# Editing a helical minibinder against an anti-sigma factor antagonist

The target, an anti-sigma factor antagonist from Umezawaea (possibly one domain of it): MRTVPGQDFDAERPRLRVHHRVQDGAVVVEAAGDVDMNTAADLEERLATALASDTPVVADLTGVTFLDSSGLSTLVRCHERGLRAGGSLRLVVATRAVSQPLRLTALDGLLDVYPTLEAALAA

The starting binder, a 79-residue miniprotein: SKEEIKKRGEELNQLGLKIVKEAEEKDLDEDDKQAIDILLFAMEYLFEKLKESDDEEEAEIILSRFSKVVKPAYKILNN

Predicted structure:
């Protein structure tokens, strides 16, 4: 049986894609797309799962194209969850879409922010 | 003092409420809408942290941070 040409079984391009892997002794959670009221729960669930372990967690936000208050709320809650669990959450922030909201709110002084994945992993 | 911190916190909470009202009255572009949205979140977060604080030194730090988020919100609303 041949696949039908042109048929797309890939769902519509999701507003947020989240993947994880282990790298250099850390769990790296990579997010791409929009973090807003419709998607923030997916990111939070993935970060919370990773934060349940003893290993450092790095949220690589390089692919994030939009971040609103729902997204900021998620990052703050996950930061505090990491602190309560005795772990840590490190954020890779390289683009204006994420850096500007964090800077404007002064949350870049509260959250553990790194300009590159390499810096976050070396921390 | 605890009384002074409580008074300052209430004043800052009232400023946050005023910012919400003014933002609703203005025809802000999408970038300014996002900026106000995230600044209001920061104000709410700091206010909740202030209510949870038992330490006057911690509360002073929270109040200082709150003031830093109010300023850019007013700058947006006054453009």
């Amino acid at each position: 049986m041949r696949t039908v040409p042109g048929q797309d079984f890939d769902a519509e391009r999701p507003r947020l894609r989240v993947h994880h892997r282990v790298q250099d002794g850390a769990v790296v959670v990579e997010a791409a797309g929009d973090v807003d009221m419709n998607t923030a729960a997916d990111l939070e669930e993935r970060l919370a799962t990773a934060l349940a372990s003893d290993t450092p967690v790095v949220a690589d936000l390089t692919g994030v194209t939009f971040l609103d208050s729902s997204g900021l709320s998620t990052l703050v809650r996950c930061h505090e969850r990491g602190l309560r669990a005795g772990g840590s959450l490190r954020l890779v922030v390289a683009t204006r879409a994420v850096s500007q909201p964090l800077r404007l709110t002064a949350l870049d002084g509260l959250l553990d922010v790194y300009p590159t994945l390499e810096a976050a992993l070396a921390a | 003092s605890k009384e002074e911190i409580k008074k300052r916190g209430e004043e800052l909470n009232q400023l946050g409420l005023k910012i919400v009202k003014e933002a609703e009255e203005k025809d802000l572009d999408e970038d300014d809408k996002q900026a106000i949205d995230i600044l209001l979140f920061a104000m709410e977060y700091l206010f909740e942290k202030l209510k949870e604080s038992d330490d006057e030194e911690e509360a002073e730090i929270i109040l200082s941070r709150f003031s830093k988020v109010v300023k850019p919100a007013y700058k947006i609303l006054n453009n």

The site is a largely helical patch of the target, where the hydrophobic Leu72, Val76, Pro101, Leu104, Leu107 and Leu110 mingle with the polar Ser69, Ser73, Glu80 and Thr105, beside a loop carrying Phe66, Leu67 and Asp68. The binder lays its second helix along this patch, and its third helix reaches the target's Leu104 and Thr105.

All structures and outcomes here come from computed predictions of the interface, not from measured affinities. Each mutant is made from the baseline, the best design so far, and compared with it. Edits are always to the binder.

## 1. Gln34→Asn

In the second helix, Gln34 rests against the target's Phe66 and hydrogen-bonds to the backbone of Leu67. What happens when its amide sits on a shorter stalk?

The mutant is disfavored by the calculation. Asn34 still meets Phe66 but loses the hydrogen bond, probably for lack of reach. The binder's Asp37 also loses its bond to the target's Ser69 backbone, and Ile38 leaves the target's Leu72.

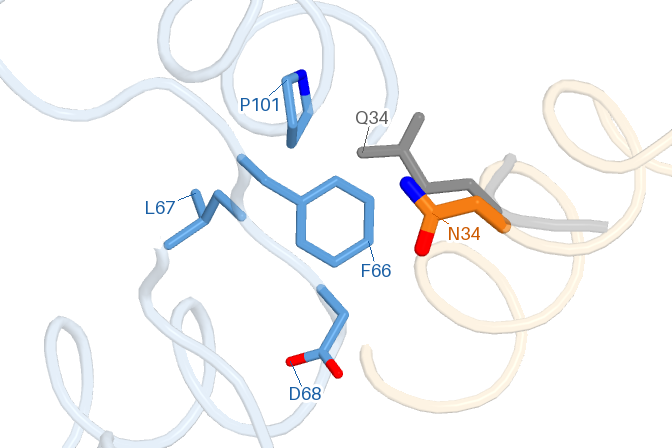
Gln34→Asn beside the target's Phe66, Leu67, Asp68 and Pro101, with the old side chain gray, the new one orange and target residues blue. Each close-up shows one of several predicted models, with close polar atoms joined by dashes; the discussion ignores those that don't recur across predictions.

## 2. Ala42→Leu

Ala42, midway along the same helix, sits against the target's Thr105. How does a larger hydrophobic side chain fare here?

It is predicted to be severely damaging, and the binder no longer docks convincingly. The likely reason is that the helix passes so close to Thr105 that a methyl group already fills the gap.

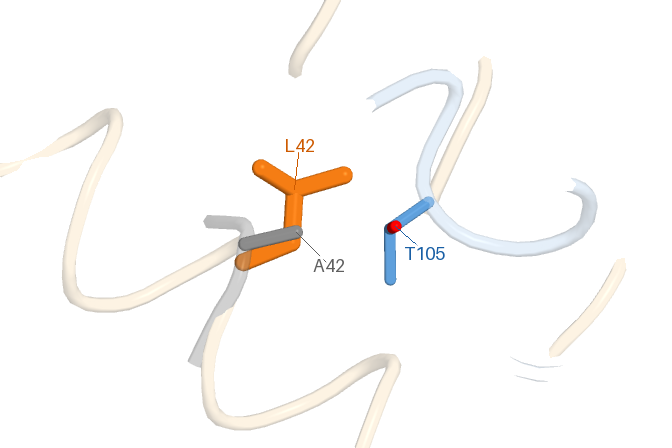
Ala42→Leu next to the target's Thr105.

## 3. Ala35→Ser

Ala35 only grazes the target's Leu104. Does adding a hydroxyl matter?

The calculation sees essentially no difference, so the baseline stays. Ser35 grazes Leu104 just as lightly, suggesting a position at the rim of the interface.

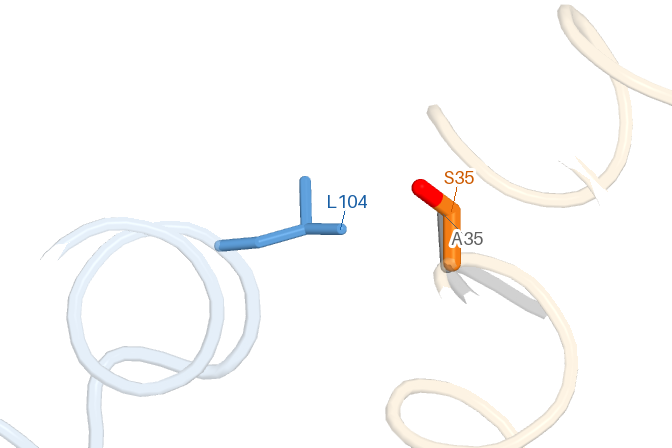
Ala35→Ser near the target's Leu104.

## 4. Ile38→Gln/Phe41→Arg

Ile38 nestles among the target's Asp68, Leu72, Pro101, Leu104 and Thr105, while Phe41 covers Ser69, Leu72, Ser73, Val76 and Leu107. What do an amide and a positive charge do in their place?

The calculation strongly disfavors the pair and finds no reliable binding mode. Burying polar groups against this largely hydrophobic surface is probably costly, though the effects of the two edits cannot be separated.

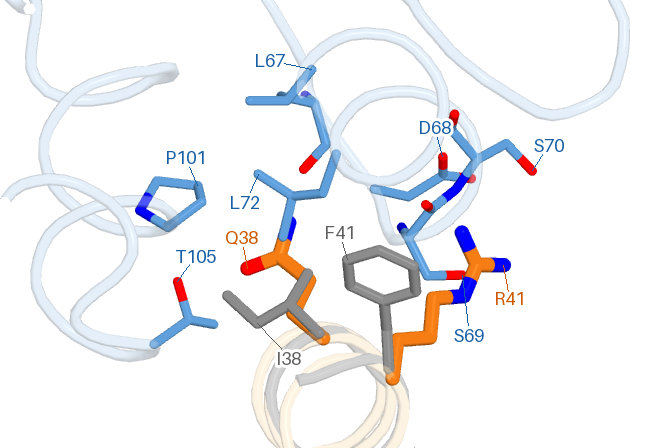
Ile38→Gln/Phe41→Arg laid onto the baseline's pose, with the target's Leu67, Asp68, Ser69, Ser70, Leu72, Pro101 and Thr105.

## 5. Asp37→His/Leu39→Tyr

Asp37 hydrogen-bonds to both the side chain and the backbone of the target's Ser69, but lies near the like-charged Asp68. Leu39 leans on the target's Leu104 and Thr105. How do rings suit these two positions?

Together they are predicted to be very damaging, leaving the binder's placement uncertain. Histidine may fail to reproduce the bonds to Ser69, tyrosine may crowd its neighbors, or both.

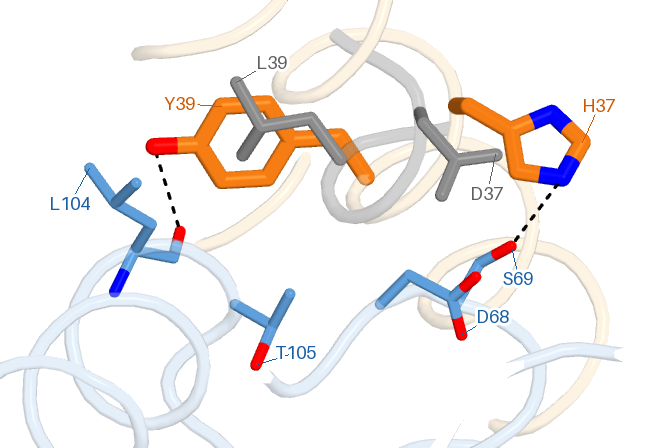
Asp37→His/Leu39→Tyr with the target's Asp68, Ser69, Leu104 and Thr105.

## 6. Asp37→Met

Here only Asp37 changes, the residue bonded to the target's Ser69 and close to its Asp68. What comes of a neutral, nonpolar replacement?

This mutant is heavily disfavored, with no trustworthy complex predicted. Methionine removes the charge repulsion but cannot accept hydrogen bonds as a carboxylate does. The bonds to Ser69 appear to be worth more than the repulsion costs.

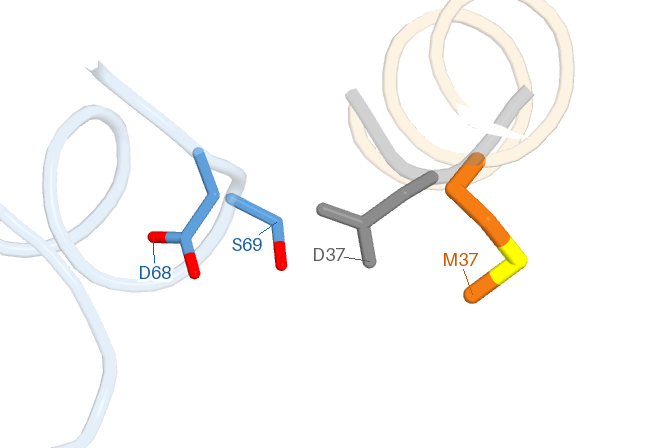
Asp37→Met beside the target's Asp68 and Ser69.

## 7. Asp31→Glu/Ile38→Val

Asp31, early in the second helix, has no lasting contact with the target, whereas Ile38 lies among the target's Asp68, Leu72, Pro101, Leu104 and Thr105. What follows from lengthening one and trimming the other?

The calculation favors this mutant, and it becomes the baseline. Glu31 forms a salt bridge with the target's Arg96, plausibly thanks to its longer reach. Val38 keeps isoleucine's partners except Leu104, and the binder's Leu39 lets go of Thr105. The gain could come from the bridge, from an easier fit at position 38, or from both.

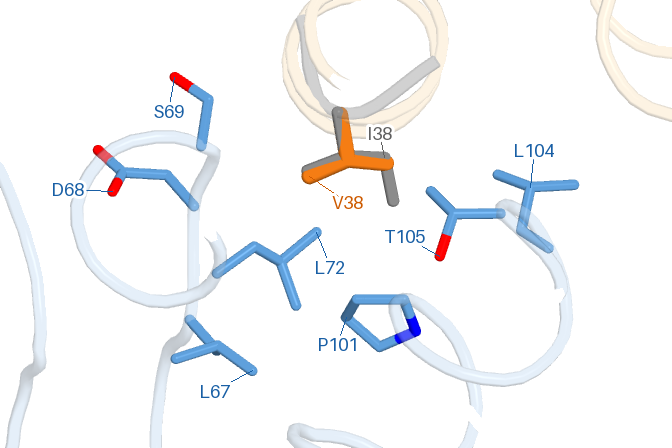
Ile38→Val among the target's Leu67, Asp68, Ser69, Leu72, Pro101, Leu104 and Thr105.

## 8. Leu39→Tyr

Leu39 now leans only on the target's Leu104. How does tyrosine behave here when Asp37 is left in place?

Even alone, it is predicted to do major damage, and no dependable docking emerges. The rigid ring probably finds too little room beside Leu104. This edit could by itself account for the result of mutant 5.

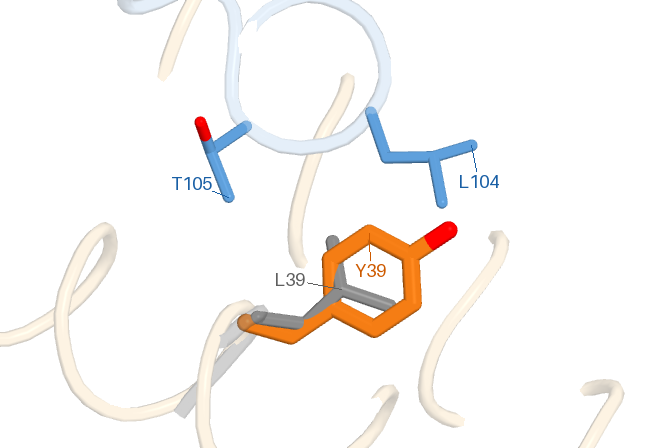
Leu39→Tyr near the target's Leu104 and Thr105.

## 9. Phe41→His/Arg65→Trp

Phe41 spreads over the target's Ser69, Leu72, Ser73, Val76 and Leu107, and Arg65, in the third helix, brushes Ala106 and Leu110. What is the effect of a smaller ring at the first and a bulky one at the second?

The pair is sharply disfavored, and the model cannot place the binder with confidence. Histidine may be too polar for phenylalanine's patch, or tryptophan too large for its spot.

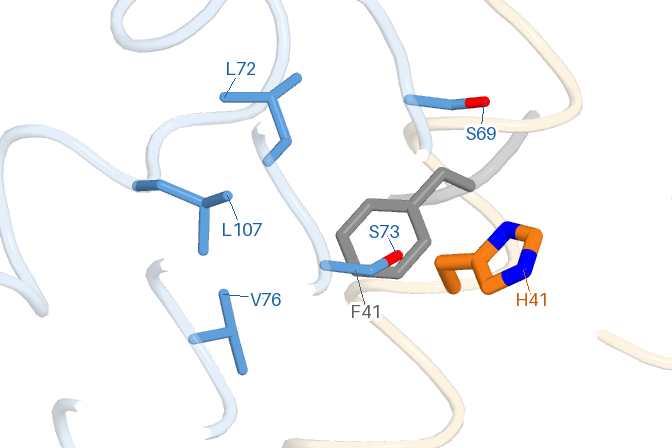
Phe41→His with the target's Ser69, Leu72, Ser73, Val76 and Leu107.

## 10. Ala35→Tyr

Ala35 still makes only glancing contact with the target's Leu104. What does a large aromatic side chain change?

It is predicted to be tolerated without gain, and the baseline is kept. Tyr35 settles on Leu104, but the binder's Leu39 loses that same partner and Phe41 loses the target's Leu107. The new packing seems merely to replace the old.

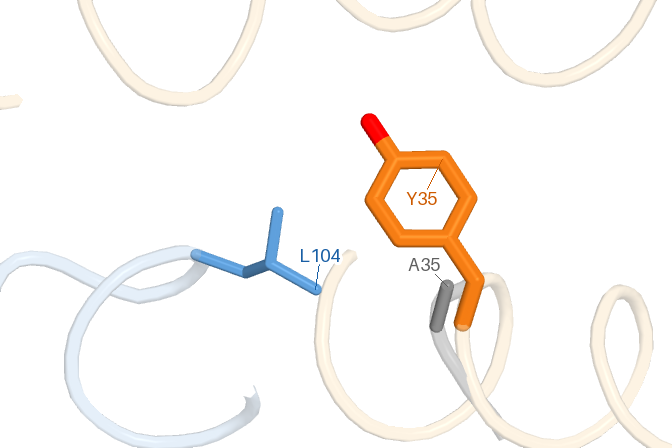
Ala35→Tyr near the target's Leu104.

## 11. Val38→Asn/Phe41→Tyr

Val38 touches the target's Asp68, Leu72, Pro101 and Thr105, and Phe41 still lies over the patch around Leu72. How does the interface respond when each gains a polar group?

The calculation rates the mutant about level with the baseline, which stays. Asn38 gives up most of valine's packing but keeps Leu72 and hydrogen-bonds to the target's Ser69 backbone. Tyr41 holds all of phenylalanine's partners except Leu107. Elsewhere, Gln34 leaves the target's loop and Leu39 regains Thr105. The preserved ring and new bond may offset the losses.

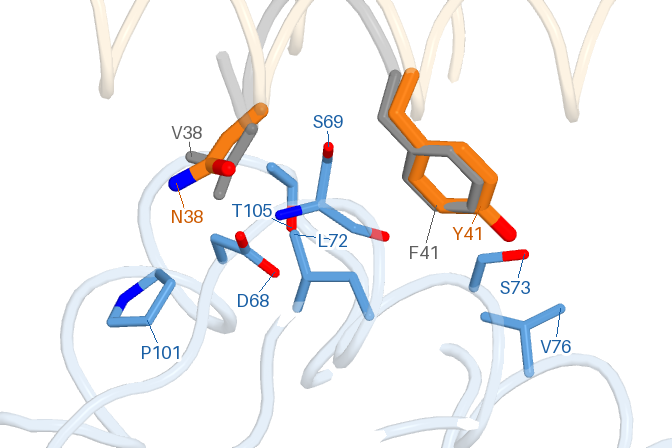
Val38→Asn/Phe41→Tyr with the target's Asp68, Ser69, Leu72, Ser73, Val76, Pro101 and Thr105.

## 12. Leu46→His

Leu46, a turn beyond Ala42, has no persistent partner on the target. What does a polar ring do there?

The edit is predicted to be advantageous and is carried forward. His46 hydrogen-bonds to the backbone of the target's Thr105, which leucine's side chain cannot do, and this likely explains the gain. The binder's Arg65 also settles onto the target's Ala106 and Leu110, while Phe41 loses Leu107.

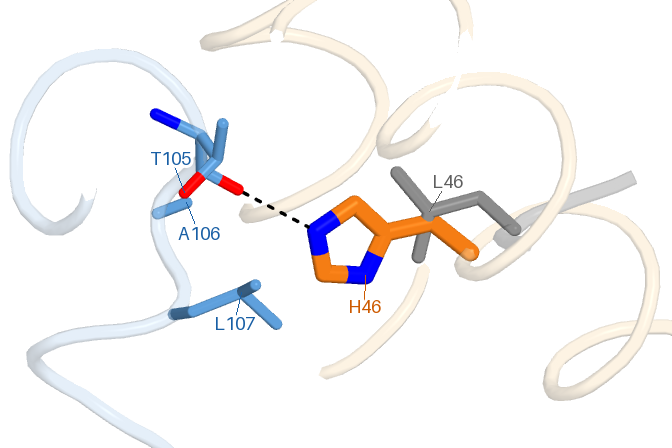
Leu46→His near the target's Thr105, Ala106 and Leu107.

## 13. Pro72→Ala

The binder's Pro72, in the third helix, met the target's Leu104 at the start but has no steady contact in this baseline. Does exchanging it for alanine make a difference?

This mutant is favored by the calculation and takes over as the baseline. Ala72 only skims Leu104, so the benefit is probably indirect: alanine restores the backbone NH that proline lacks and may let the helix relax. A turn away, the binder's Lys68 gains a hydrogen bond to the target's Arg103 backbone, although Gln34 loses its bond to Leu67.

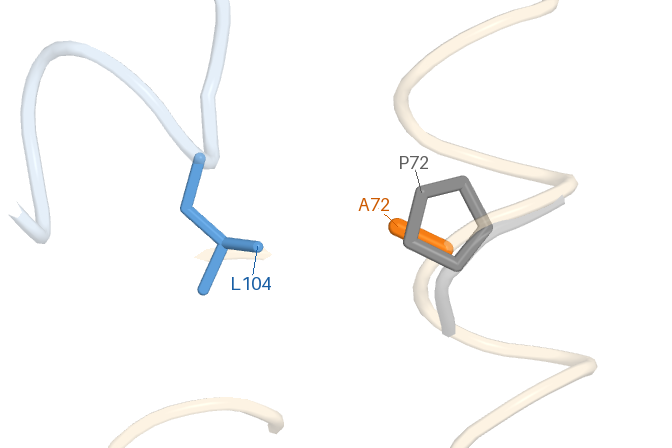
Pro72→Ala near the target's Leu104.

## 14. Gln34→His/Phe41→Asn

Gln34 now just rests on the target's Phe66, and Phe41 on Ser69, Leu72 and Ser73. What happens if the amide becomes a ring and the ring an amide?

The predicted damage is severe, and no convincing complex forms. Asparagine would leave much of the surface around Leu72 uncovered, though His34 may also contribute.

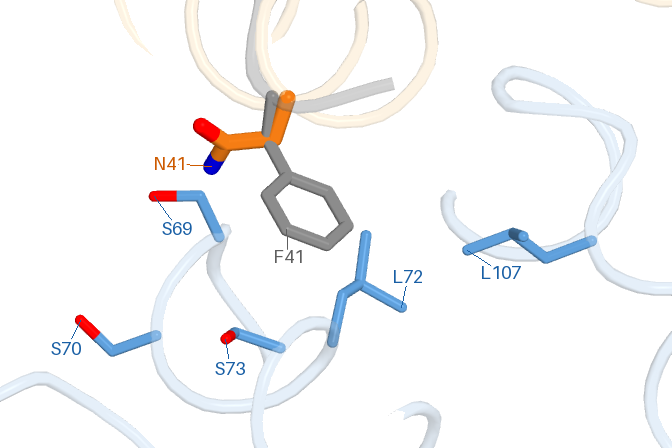
Phe41→Asn laid onto the baseline's pose, with the target's Ser69, Ser70, Leu72, Ser73 and Leu107.

## 15. His46→Ser

His46 hydrogen-bonds to the target's Thr105 backbone. How does a small hydroxyl side chain compare?

Serine is disfavored by the calculation. It makes no lasting contact, and the binder's Lys68 loses its bond to Arg103. Gln34 recovers its bond to the target's Leu67, and Phe41 its contacts with Val76 and Leu107, without making up the difference. Position 46 seems to need reach as well as polarity.

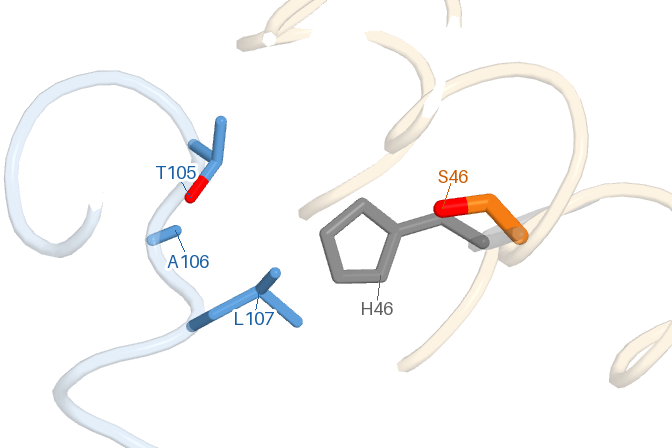
His46→Ser near the target's Thr105, Ala106 and Leu107.

## 16. Leu39→Glu/Lys68→Thr

Leu39 lies against the target's Leu104, and the binder's Lys68 bonds to the Arg103 backbone. What results from an acid at the first and a short, neutral residue at the second?

The combination is predicted to be damaging, although the binder stays docked. Glu39 still meets Leu104, which Val38 now touches too, but Thr68 loses hold of the target. The missing bond or the charge beside a leucine could be responsible.

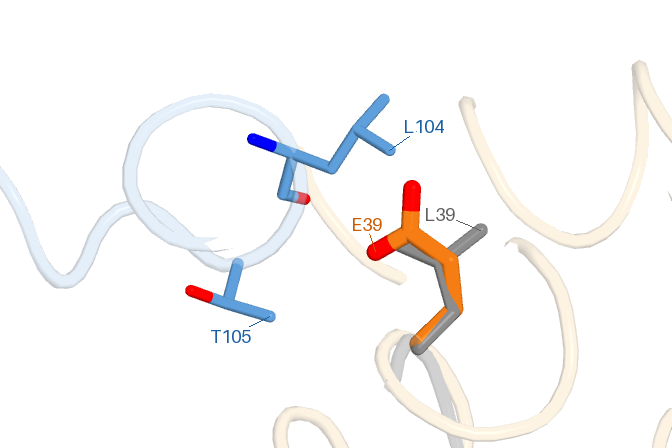
Leu39→Glu near the target's Leu104 and Thr105.

## 17. Gln34→Met/Phe41→Ser

Once more, Gln34 rests on the target's Phe66 and Phe41 on Ser69, Leu72 and Ser73. How do methionine and serine serve instead?

The calculation disfavors them by a wide margin and cannot settle on a placement. Serine probably leaves a hollow where the ring sat, but Met34 has no separate test.

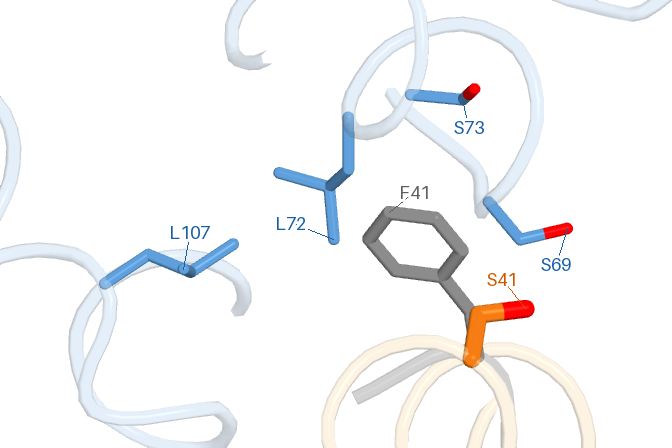
Phe41→Ser laid onto the baseline's pose, with the target's Ser69, Leu72, Ser73 and Leu107.

## The resulting design

The best design is mutant 13, which carries Asp31→Glu/Ile38→Val/Leu46→His/Pro72→Ala. The calculation favors it greatly over the start and models its interface with confidence.

Its sequence: SKEEIKKRGEELNQLGLKIVKEAEEKDLDEEDKQAIDVLLFAMEYHFEKLKESDDEEEAEIILSRFSKVVKAAYKILNN

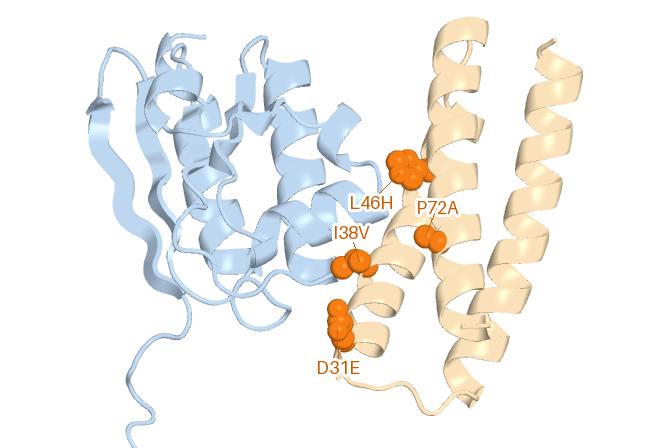
The final complex, with the target pale blue, the binder pale orange and side chains that differ from the start as orange spheres.

## What the predictions favor against this target

The predictions favor a second helix that combines close packing with well-placed hydrogen bonds. Binder position 37 suits aspartate, bonded to the target's Ser69 despite nearby Asp68. Position 41 appears to want phenylalanine or tyrosine over the target's Leu72: every mutant with another residue there loses its docking, though each carries a second edit. Position 38 suits a compact residue such as valine, with asparagine tolerated alongside Tyr41. Against the target's Leu104 and Thr105, leucine is preferred at 39 and alanine at 42.

Around this center, the calculation prefers histidine at 46 to reach the target's Thr105 backbone, glutamine over asparagine at 34, and alanine over proline at 72. Lys68 and Arg65 also bond to the target's backbone, at Arg103 and Gly109, though neither is tested alone. Glu31 arrives together with Val38, and its salt bridge is absent from the final model. Tyr45 and Lys49 engage the target's Glu80, and Val69 its Thr105, but these are never varied. Position 35 accepts small or large residues to no advantage.

The predictions argue against added bulk at 39 or 42, giving up the hydrogen bonds at 37 or 46, and replacing the benzene ring at 41.